Substitutions in a nanobody directed at a TusE/DsrC/DsvC family sulfur relay protein

A surface crowded with charges is a difficult place to bind, because each charged group that a binder covers gives up water and needs a suitable partner in return. The site considered here, on a TusE/DsrC/DsvC family sulfur relay protein from Desulfobacter, is mostly helical and mixes carboxylates and lysines with some aromatic and aliphatic side chains. The binder is a nanobody (VHH) of 119 residues. All structures and binding effects described here are computed, and none is measured.

Target sequence: MATLEFNGKTFEIDEDGFLLDYNMYNEEWVKYVQTQEGIDEMTDEHWKLVEVLQDYYEKNGIAPMVRVLSKLTKFKLKHIYELFPSGPGKGACKMAGLPKPTGCV

Starting nanobody sequence: QVQLQESGGGLVQSGGSLRLSCAASRNILSFSTMGWYRQAPGNQRELVASIRRSGAIIYVDSVKGRFTISRDIAENTVYLQMNSLNPEDTAVYYCKGMEILRDEFYEYWGKGTQVTVSS

Predicted complex (target, then binder):
């Protein structure tokens, strides 16, 4: 268990940098993950990924598998990596405030 | 058939305020997320602010502290209060609703309302 401070906000994270409490998700968390991913500017496609992940997680209690995420967004896996260099798990799911995915990534 | 209708745009001097409205044709809590986007000529459309069904709100840095997203569930309307406007806020502002039904992604957009900020 670790604590992260960013722009005057404090976040509790796991050992891999994922939020421990989904309800702590906010714009400062997004900005923090942007800096970690090297994302200069969030685009509609970035937000689509985050929003789909959050909706799925709120309904199902887990992150979608990559195949499901790709189907829902119509993004090929390669495009997801173009948007989030660390990939759908360590990049997009992390930005969305989800806990570390337990499935194969 | 989902319809979103923006209103409240117009011309305003720098430092002024405007309030945008987005009237939805159905219960706004039926959407997982509603939000405001904007597009200036020659630019990609960008998020301005969003509000989730739960009430969680995100603002982009360029508007944080100046803009406020809110909603009136009884009137099926989402608002964007825009204060301290500057010429860089000039854009067409769009309302968006998003939902996932039966594992299908649905995204609905209004036609947009022009906001022009003069120096």
């Amino acid at each position: 268990m670790a604590t992260l401070e960013f722009n005057g906000k404090t976040f509790e994270i796991d050992e891999d940098g994922f939020l421990l409490d989904y309800n702590m998700y906010n714009e400062e968390w997004v900005k923090y993950v942007q800096t970690q991913e090297g994302i200069d500017e969030m685009t509609d496609e970035h937000w689509k990924l985050v929003e789909v992940l959050q909706d799925y997680y709120e309904k199902n209690g887990i992150a979608p598998m990559v195949r499901v995420l790709s189907k829902l967004t119509k993004f090929k896996l390669k495009h997801i990596y173009e948007l989030f260099p660390s990939g759908p798990g360590k990049g997009a799911c992390k930005m969305a405030g989800l806990p570390k995915p337990t499935g194969c990534v | 058939q989902v319809q979103l209708q923006e209103s409240g745009g117009g011309l305003v001097q720098s430092g002024g305020s405007l309030r945008l409205s987005c009237a939805a044709s159905r219960n706004i809590l039926s959407f997982s997320t509603m939000g405001w986007y904007r597009q200036a000529p020659g630019n990609q459309r960008e998020l301005v602010a969003s509000i989730r069904r739960s009430g969680a709100i995100i603002y982009v840095d360029s508007v944080k502290g100046r803009f406020t997203i809110s909603r009136d569930i009884a009137e099926n309307t989402v608002y964007l209060q825009m204060n301290s406007l500057n010429p860089e806020d000039t854009a067409v502002y769009y309302c968006k609703g998003m939902e996932i039904l039966r594992d299908e992604f649905y995204e609905y957009w209004g036609k947009g309302t022009q906001v022009t900020v003069s120096s």

Numbering runs sequentially along each chain and follows no antibody scheme. Substitutions are always in the binder, and each round is compared with the parent sequence, the best design up to that point.

Round 1. Arg52Leu replaces a CDR2 arginine that lies against target Gln54, hydrogen-bonds to it and forms a salt bridge with target Glu58. Predicted affinity is much lower, and the parent is kept. The variant cannot be placed on the target with confidence. Leucine can make neither polar interaction, which probably accounts for the loss.

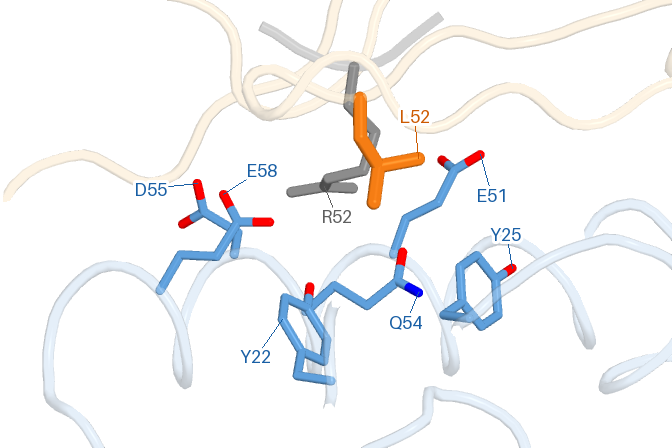
Arg52Leu near target Gln54 and Glu58, with the old side chain in gray, the new one in orange and target residues in blue, as in all close-ups. In every panel, a dashed line is a polar contact in that particular model; the text counts only contacts that most of the models share.

Round 2. Tyr59Phe+Ile100Asp alters a CDR2 tyrosine that grazes target Glu27 and a CDR3 isoleucine that rests on target Val52 and Asp55, its backbone hydrogen-bonded to target Lys59. The pair underperforms badly in silico and is dropped. No reliable binding geometry emerges. A carboxylate beside Val52 and Asp55 is a plausible cause, although the two effects cannot be separated.

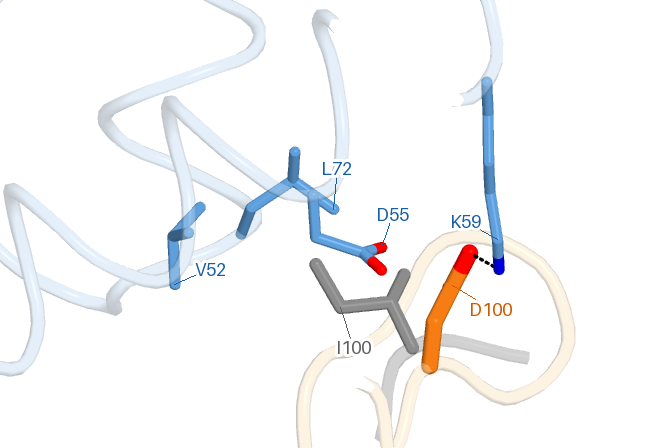
Ile100Asp with target Val52, Asp55, Lys59 and Leu72.

Round 3. Asp103Glu+Phe105Ile acts on CDR3, where the aspartate brushes target Leu72 and the phenylalanine packs against target Lys48 and Val52. Predicted binding is sharply reduced, so the parent stands. The modelled complex is too uncertain to supply contacts. Isoleucine branches close to the backbone and may fit poorly here, but the longer acid could also be responsible.

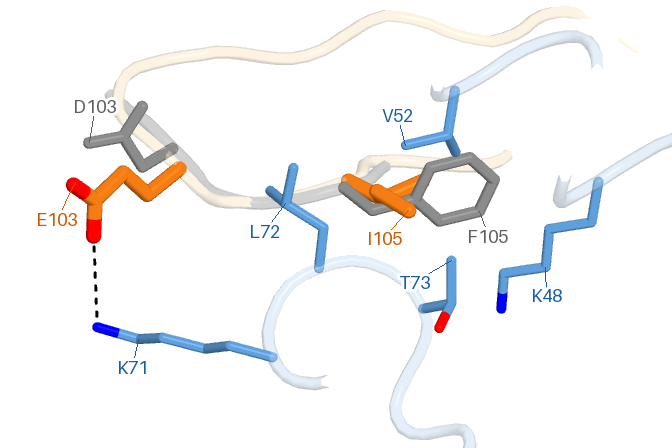
Asp103Glu+Phe105Ile with target Lys48, Val52, Lys71 and Leu72.

Round 4. Ile100Gly removes the side chain that contacts target Val52 and Asp55. Predicted binding is essentially unchanged, and the parent is retained. Glycine keeps the backbone hydrogen bond to target Lys59, while binder Phe105 shifts from target Lys48 to Asp55 and binder Glu107 settles against Lys48. The isoleucine side chain thus appears dispensable in this parent, perhaps because its neighbors compensate.

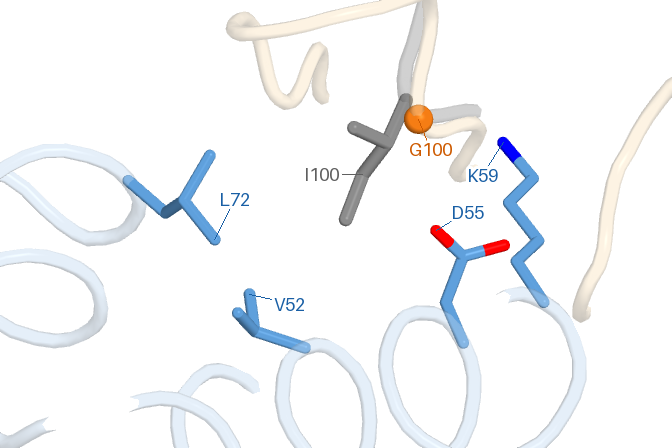
Ile100Gly with target Val52, Asp55, Lys59 and Leu72.

Round 5. Phe105Ala reduces the CDR3 ring lying on target Lys48 and Val52 to a methyl group. Predicted affinity is higher, and the variant becomes the parent. Ala105 forms a main-chain hydrogen bond with the backbone of target Leu72. Binder Arg53 and Glu104 gain salt bridges to target Asp55 and Lys74, respectively, and binder Met98 reaches target Val52. In exchange, binder Ser32 loses its hydrogen bond to Asp55, Ile58 its contact with Trp47, and Lys64 its salt bridge to Glu28. A small side chain probably lets the CDR3 backbone approach the target more closely.

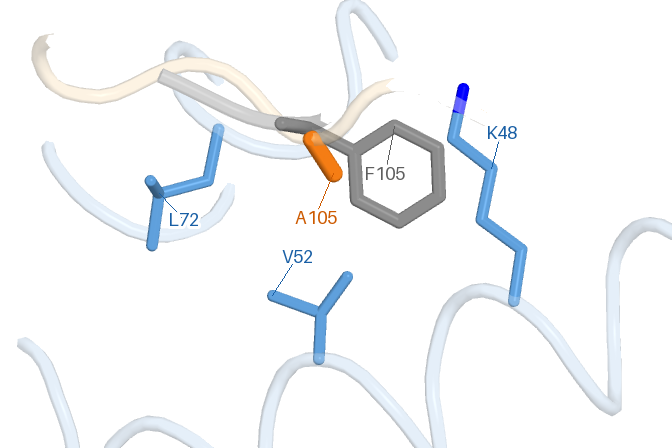
Phe105Ala with target Lys48, Val52 and Leu72.

Round 6. Ile58Val shortens by one carbon a CDR2 side chain in contact with target Tyr25, Asn26 and Glu27. The variant is far inferior by the score and is discarded. Its position on the target is uncertain. Valine may be too short to cover this patch, though the effect is large for so small a change.

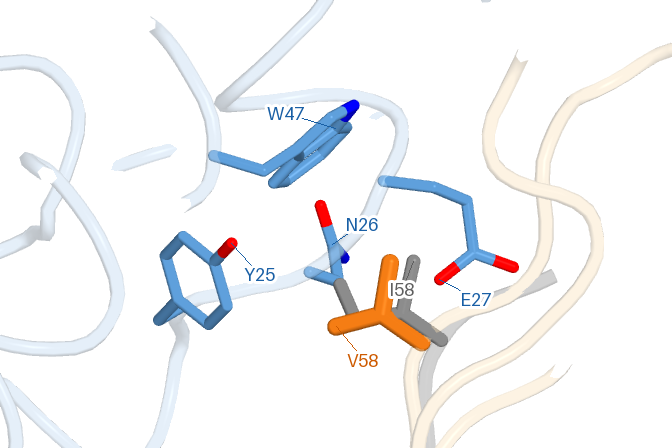
Ile58Val with target Tyr25, Asn26, Glu27 and Trp47.

Round 7. Met98Trp puts an indole in place of the CDR3 methionine that lies across target Glu51 and Val52. Predicted binding is greatly reduced, and methionine stays. No dependable model of the complex results. A slender, flexible chain can follow the helix surface, whereas a broad, rigid ring probably crowds it.

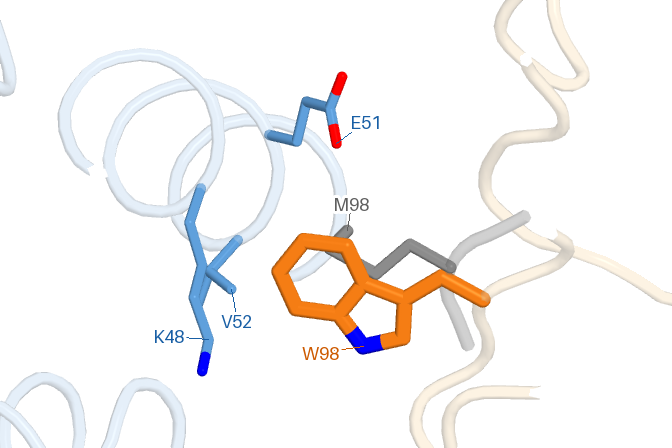
Met98Trp with target Lys48, Glu51 and Val52.

Round 8. Arg52Tyr exchanges the CDR2 partner of target Gln54 and Glu58 for an aromatic residue. Predicted affinity is far lower, leaving the parent in place. As with leucine, no arrangement is predicted with confidence. Tyrosine offers bulk and a hydrogen-bonding group but no positive charge, which suggests that the salt bridge to Glu58 matters.

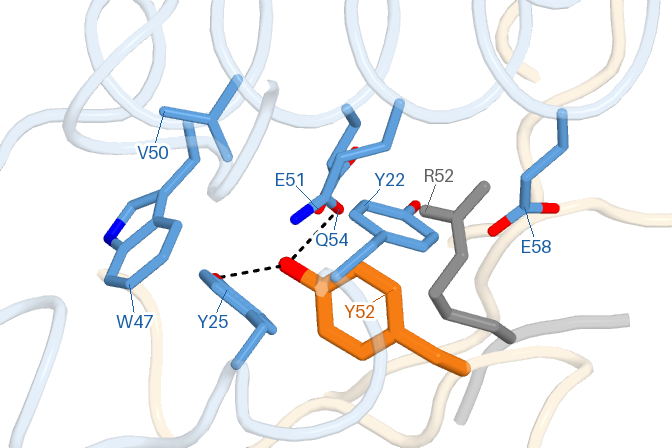
Arg52Tyr with target Tyr22, Tyr25, Gln54 and Glu58.

Round 9. Asp103Gly+Glu107Asp changes two CDR3 acids, the first at the edge of target Lys71 and Leu72 and the second resting on target Lys48. The variant outperforms the parent in silico, and both substitutions are carried forward. Gly103 remains peripheral, while Asp107 keeps the contact with Lys48 and adds a salt bridge to it. Binder Ser32 recovers its hydrogen bond to target Asp55, and binder Ile100 moves from target Val52 to Leu72. The shorter acid may align better with the lysine and glycine may relax the loop, but neither is tested alone.

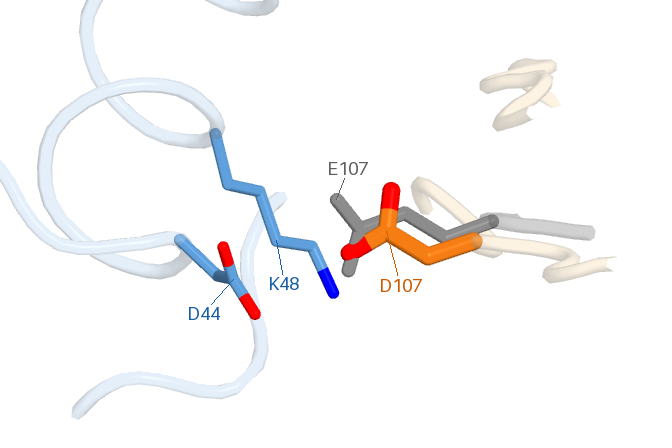
Glu107Asp with target Asp44 and Lys48.

Round 10. Thr33Lys+Lys96Arg involves two neighbors of target Glu51, a CDR1 threonine packed against it and a CDR3 lysine that forms a salt bridge with it. By the score, the pair is much inferior, and it is set aside. The prediction yields no trustworthy placement. Two long cations may overcrowd a carboxylate that already has a partner, although either substitution could be the cause by itself.

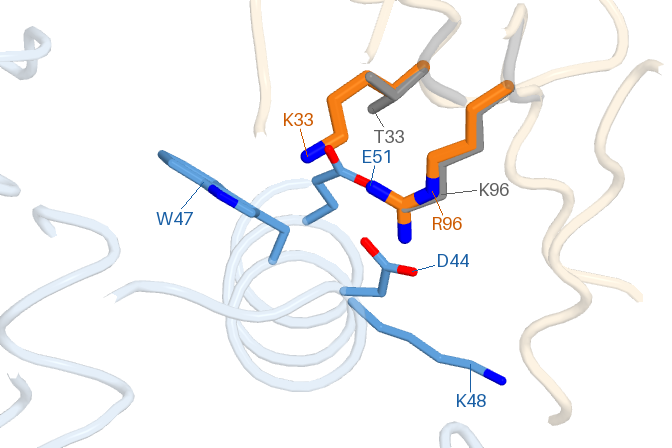
Thr33Lys+Lys96Arg, superimposed on the parent's pose, with target Asp44, Trp47, Lys48 and Glu51.

Round 11. Ile58Phe introduces a ring at the CDR2 position facing target Tyr25, Asn26 and Glu27. Predicted binding is greatly improved, and this variant is the new parent. Phe58 keeps those contacts and extends to target Val30 and Trp47. Binder Arg52 now also packs against target Glu58, and binder Glu104 against target Lys71. The ring probably fills a partly hydrophobic patch that isoleucine covers incompletely, consistent with the result for the smaller valine.

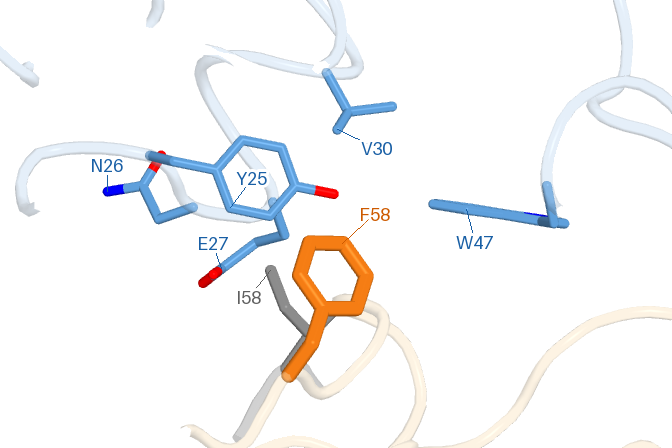
Ile58Phe with target Tyr25, Asn26, Glu27, Val30 and Trp47.

Round 12. Ser32Gly deletes a CDR1 side chain that touches target Asp55 and hydrogen-bonds to it. Predicted affinity is lower, so serine is retained. Glycine makes only marginal contact with Asp55. In CDR3, Glu104 loses its packing on target Lys71, and Ala105 its backbone hydrogen bond to target Lys74. The serine probably helps by giving the carboxylate a hydrogen-bond donor and steadying the binder's position.

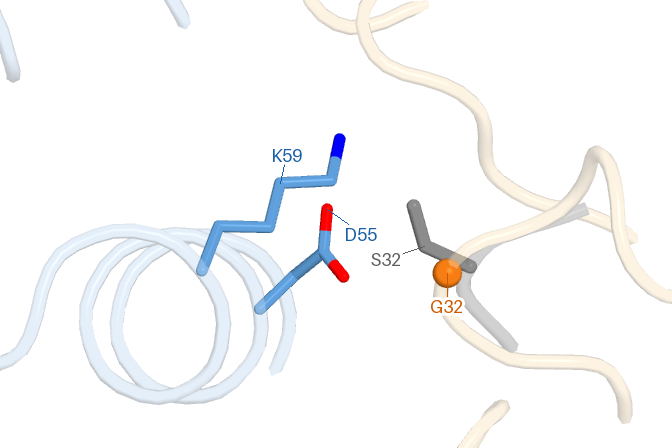
Ser32Gly with target Asp55 and Lys59.

Round 13. Phe58Trp enlarges the CDR2 ring that contacts target Tyr25, Asn26, Glu27, Val30 and Trp47. The variant underperforms in silico and is not adopted. Tryptophan holds these contacts except the one with Val30. Nearby, binder Arg52, Asp61 and Lys64 lose their packing against target Gln54, Lys31 and Glu27, respectively. The indole seems too large to seat as phenylalanine does, and may displace its neighbors.

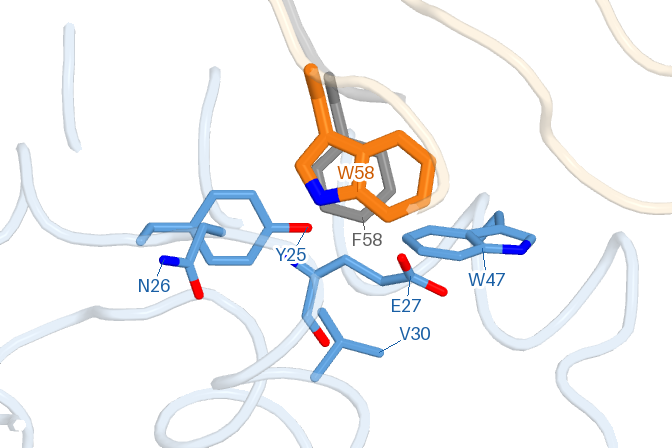
Phe58Trp with target Tyr25, Asn26, Glu27, Val30 and Trp47.

Round 14. Ser54Tyr+Tyr59Glu replaces two CDR2 residues that only skim target Glu58 and Glu27, respectively. Predicted binding is strongly reduced, and the parent is kept. Both new side chains remain peripheral. Binder Asp61 gains a backbone hydrogen bond to Glu27, while binder Lys64 stops packing on Glu27 and binder Glu104 on target Lys71. These shifts do not readily explain so large a loss. Repulsion between the new glutamate and Glu27 is possible, but the tyrosine may also contribute.

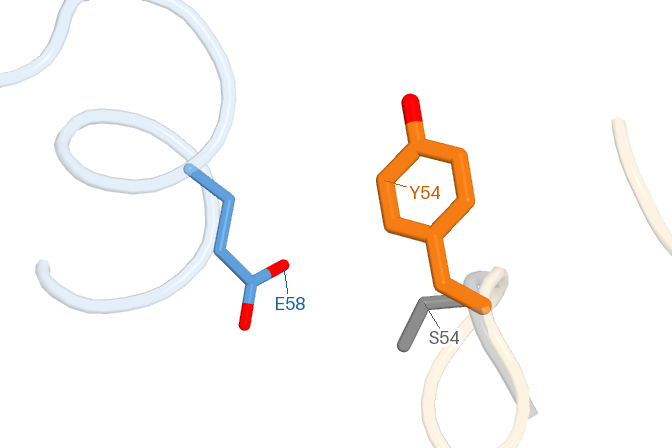
Ser54Tyr with target Glu58.

Round 15. Arg52Asn places a short amide at the CDR2 position where arginine packs on target Gln54 and Glu58, with a hydrogen bond to the former and a salt bridge to the latter. The variant is inferior by the score, by a wide margin, and arginine remains. Asparagine scarcely reaches Glu58 and loses Gln54, and binder Glu104 again leaves target Lys71. Together with leucine and tyrosine, this points to a need for both length and positive charge.

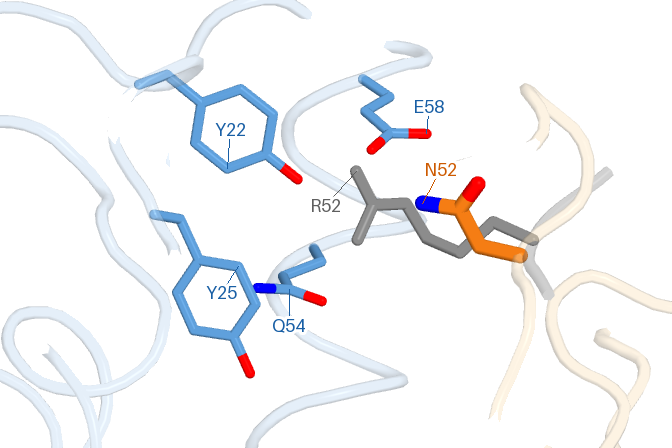
Arg52Asn with target Tyr22, Tyr25, Gln54 and Glu58.

Round 16. Tyr59Asn removes the CDR2 ring that lightly touches target Glu27. Predicted affinity is about the same, and the parent is retained. Asparagine is equally peripheral. Binder Val60 gains contact with Glu27, while binder Lys64 loses its packing and salt bridge there and binder Asp61 leaves target Lys31. Neither the ring nor these framework contacts appear essential.

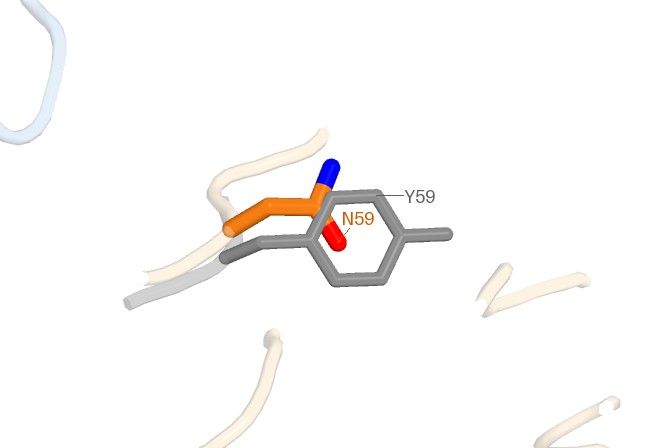
Tyr59Asn, with no target residue close enough to be drawn.

Round 17. Ala105Val adds two methyl groups to the CDR3 residue whose backbone hydrogen-bonds to target Leu72 and Lys74. Predicted binding is much reduced, and alanine is kept. Valine packs against target Lys48, Val52 and Leu72, but both hydrogen bonds disappear. Binder Ile100, Glu104 and Asp107 also lose their packing on target Leu72, Lys71 and Lys48, respectively. The added bulk probably props the loop away from the target, costing more than the new contacts return.

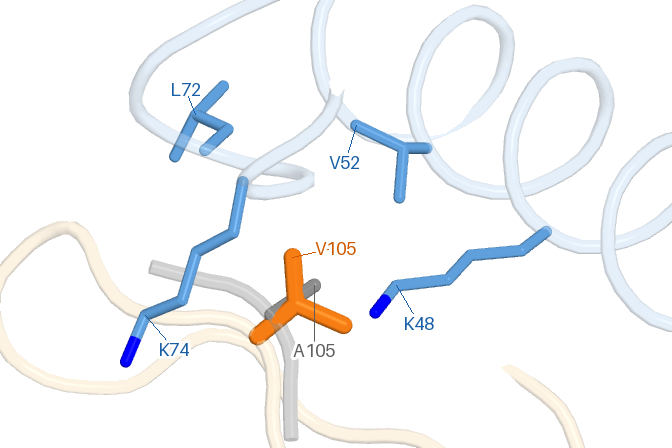
Ala105Val with target Lys48, Val52, Leu72 and Lys74.

Round 18. Ala105Glu installs an acid at the same position, where the alanine backbone engages target Leu72 and Lys74. In silico, the variant underperforms severely, and the parent stands. Its binding geometry is unresolved. Despite the nearby lysines, glutamate probably shares the size problem of valine, and it would also bring a charge close to target Glu51 and Val52.

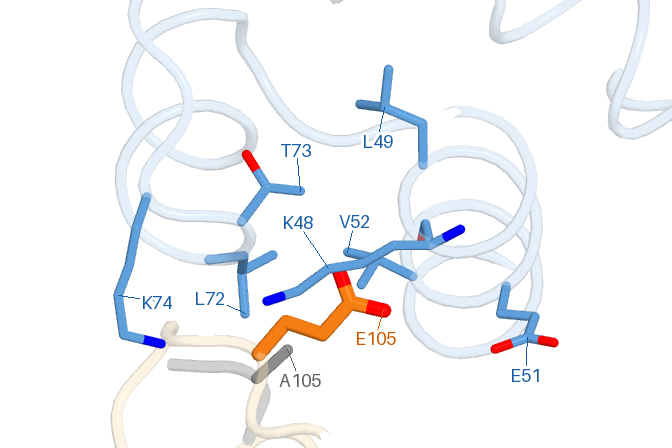
Ala105Glu, superimposed on the parent's pose, with target Lys48, Glu51, Val52, Leu72 and Lys74.

Round 19. Ser54Arg+Lys96Arg replaces the CDR2 serine at the edge of target Glu58 and the CDR3 lysine paired with target Glu51. Predicted affinity is much lower, and neither substitution is kept. The complex cannot be modelled with confidence. Lys96Arg also appears in round 10, so a poor fit of arginine at Glu51 would explain both results. It is never tested alone, however, and the other variant at position 54 also fares poorly.

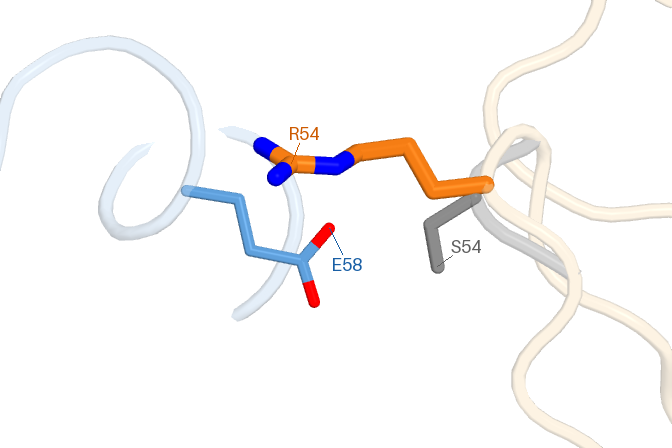
Ser54Arg, superimposed on the parent's pose, with target Glu58.

The best design overall is that of round 11, which carries Ile58Phe+Asp103Gly+Phe105Ala+Glu107Asp. Its predicted affinity is much higher than that of the starting nanobody, and its interface is modelled with confidence.

Final nanobody sequence: QVQLQESGGGLVQSGGSLRLSCAASRNILSFSTMGWYRQAPGNQRELVASIRRSGAIFYVDSVKGRFTISRDIAENTVYLQMNSLNPEDTAVYYCKGMEILRGEAYDYWGKGTQVTVSS

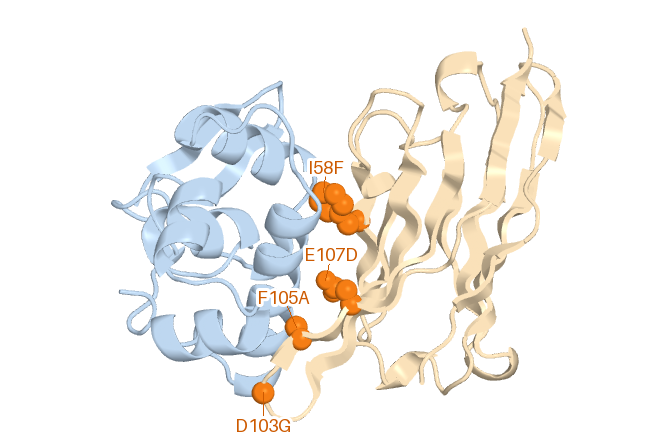
The whole final complex, with the target in pale blue, the binder in pale orange and the side chains that differ from the start as orange spheres.

Against this target, the predictions favor a closely fitted aromatic contact, polar partners for the exposed charges, and a CDR3 backbone free to approach the surface. Binder position 58 does best with phenylalanine, which spans target Tyr25, Val30 and Trp47; valine and isoleucine appear too small and tryptophan too large. Position 52 favors arginine, which serves both target Gln54 and Glu58. Position 105 favors alanine, whose backbone bonds to target Leu72 and Lys74.

Supporting positions favor serine at 32 for target Asp55 and a flexible methionine at 98 over target Glu51 and Val52. The best model also pairs binder Lys96 with target Glu51 and binder Asp107 with target Lys48, the latter alongside Gly103, although the evidence for these comes only from double substitutions. Asparagine at 59 and, in the starting design, glycine at 100 are tolerated without gain.

The predictions argue against neutral residues at 52, added bulk at 98 or 105, and loss of the hydroxyl at 32. With less certainty, they disfavor larger cations around target Glu51, large side chains at binder position 54, and new acids facing target Glu27 or Asp55.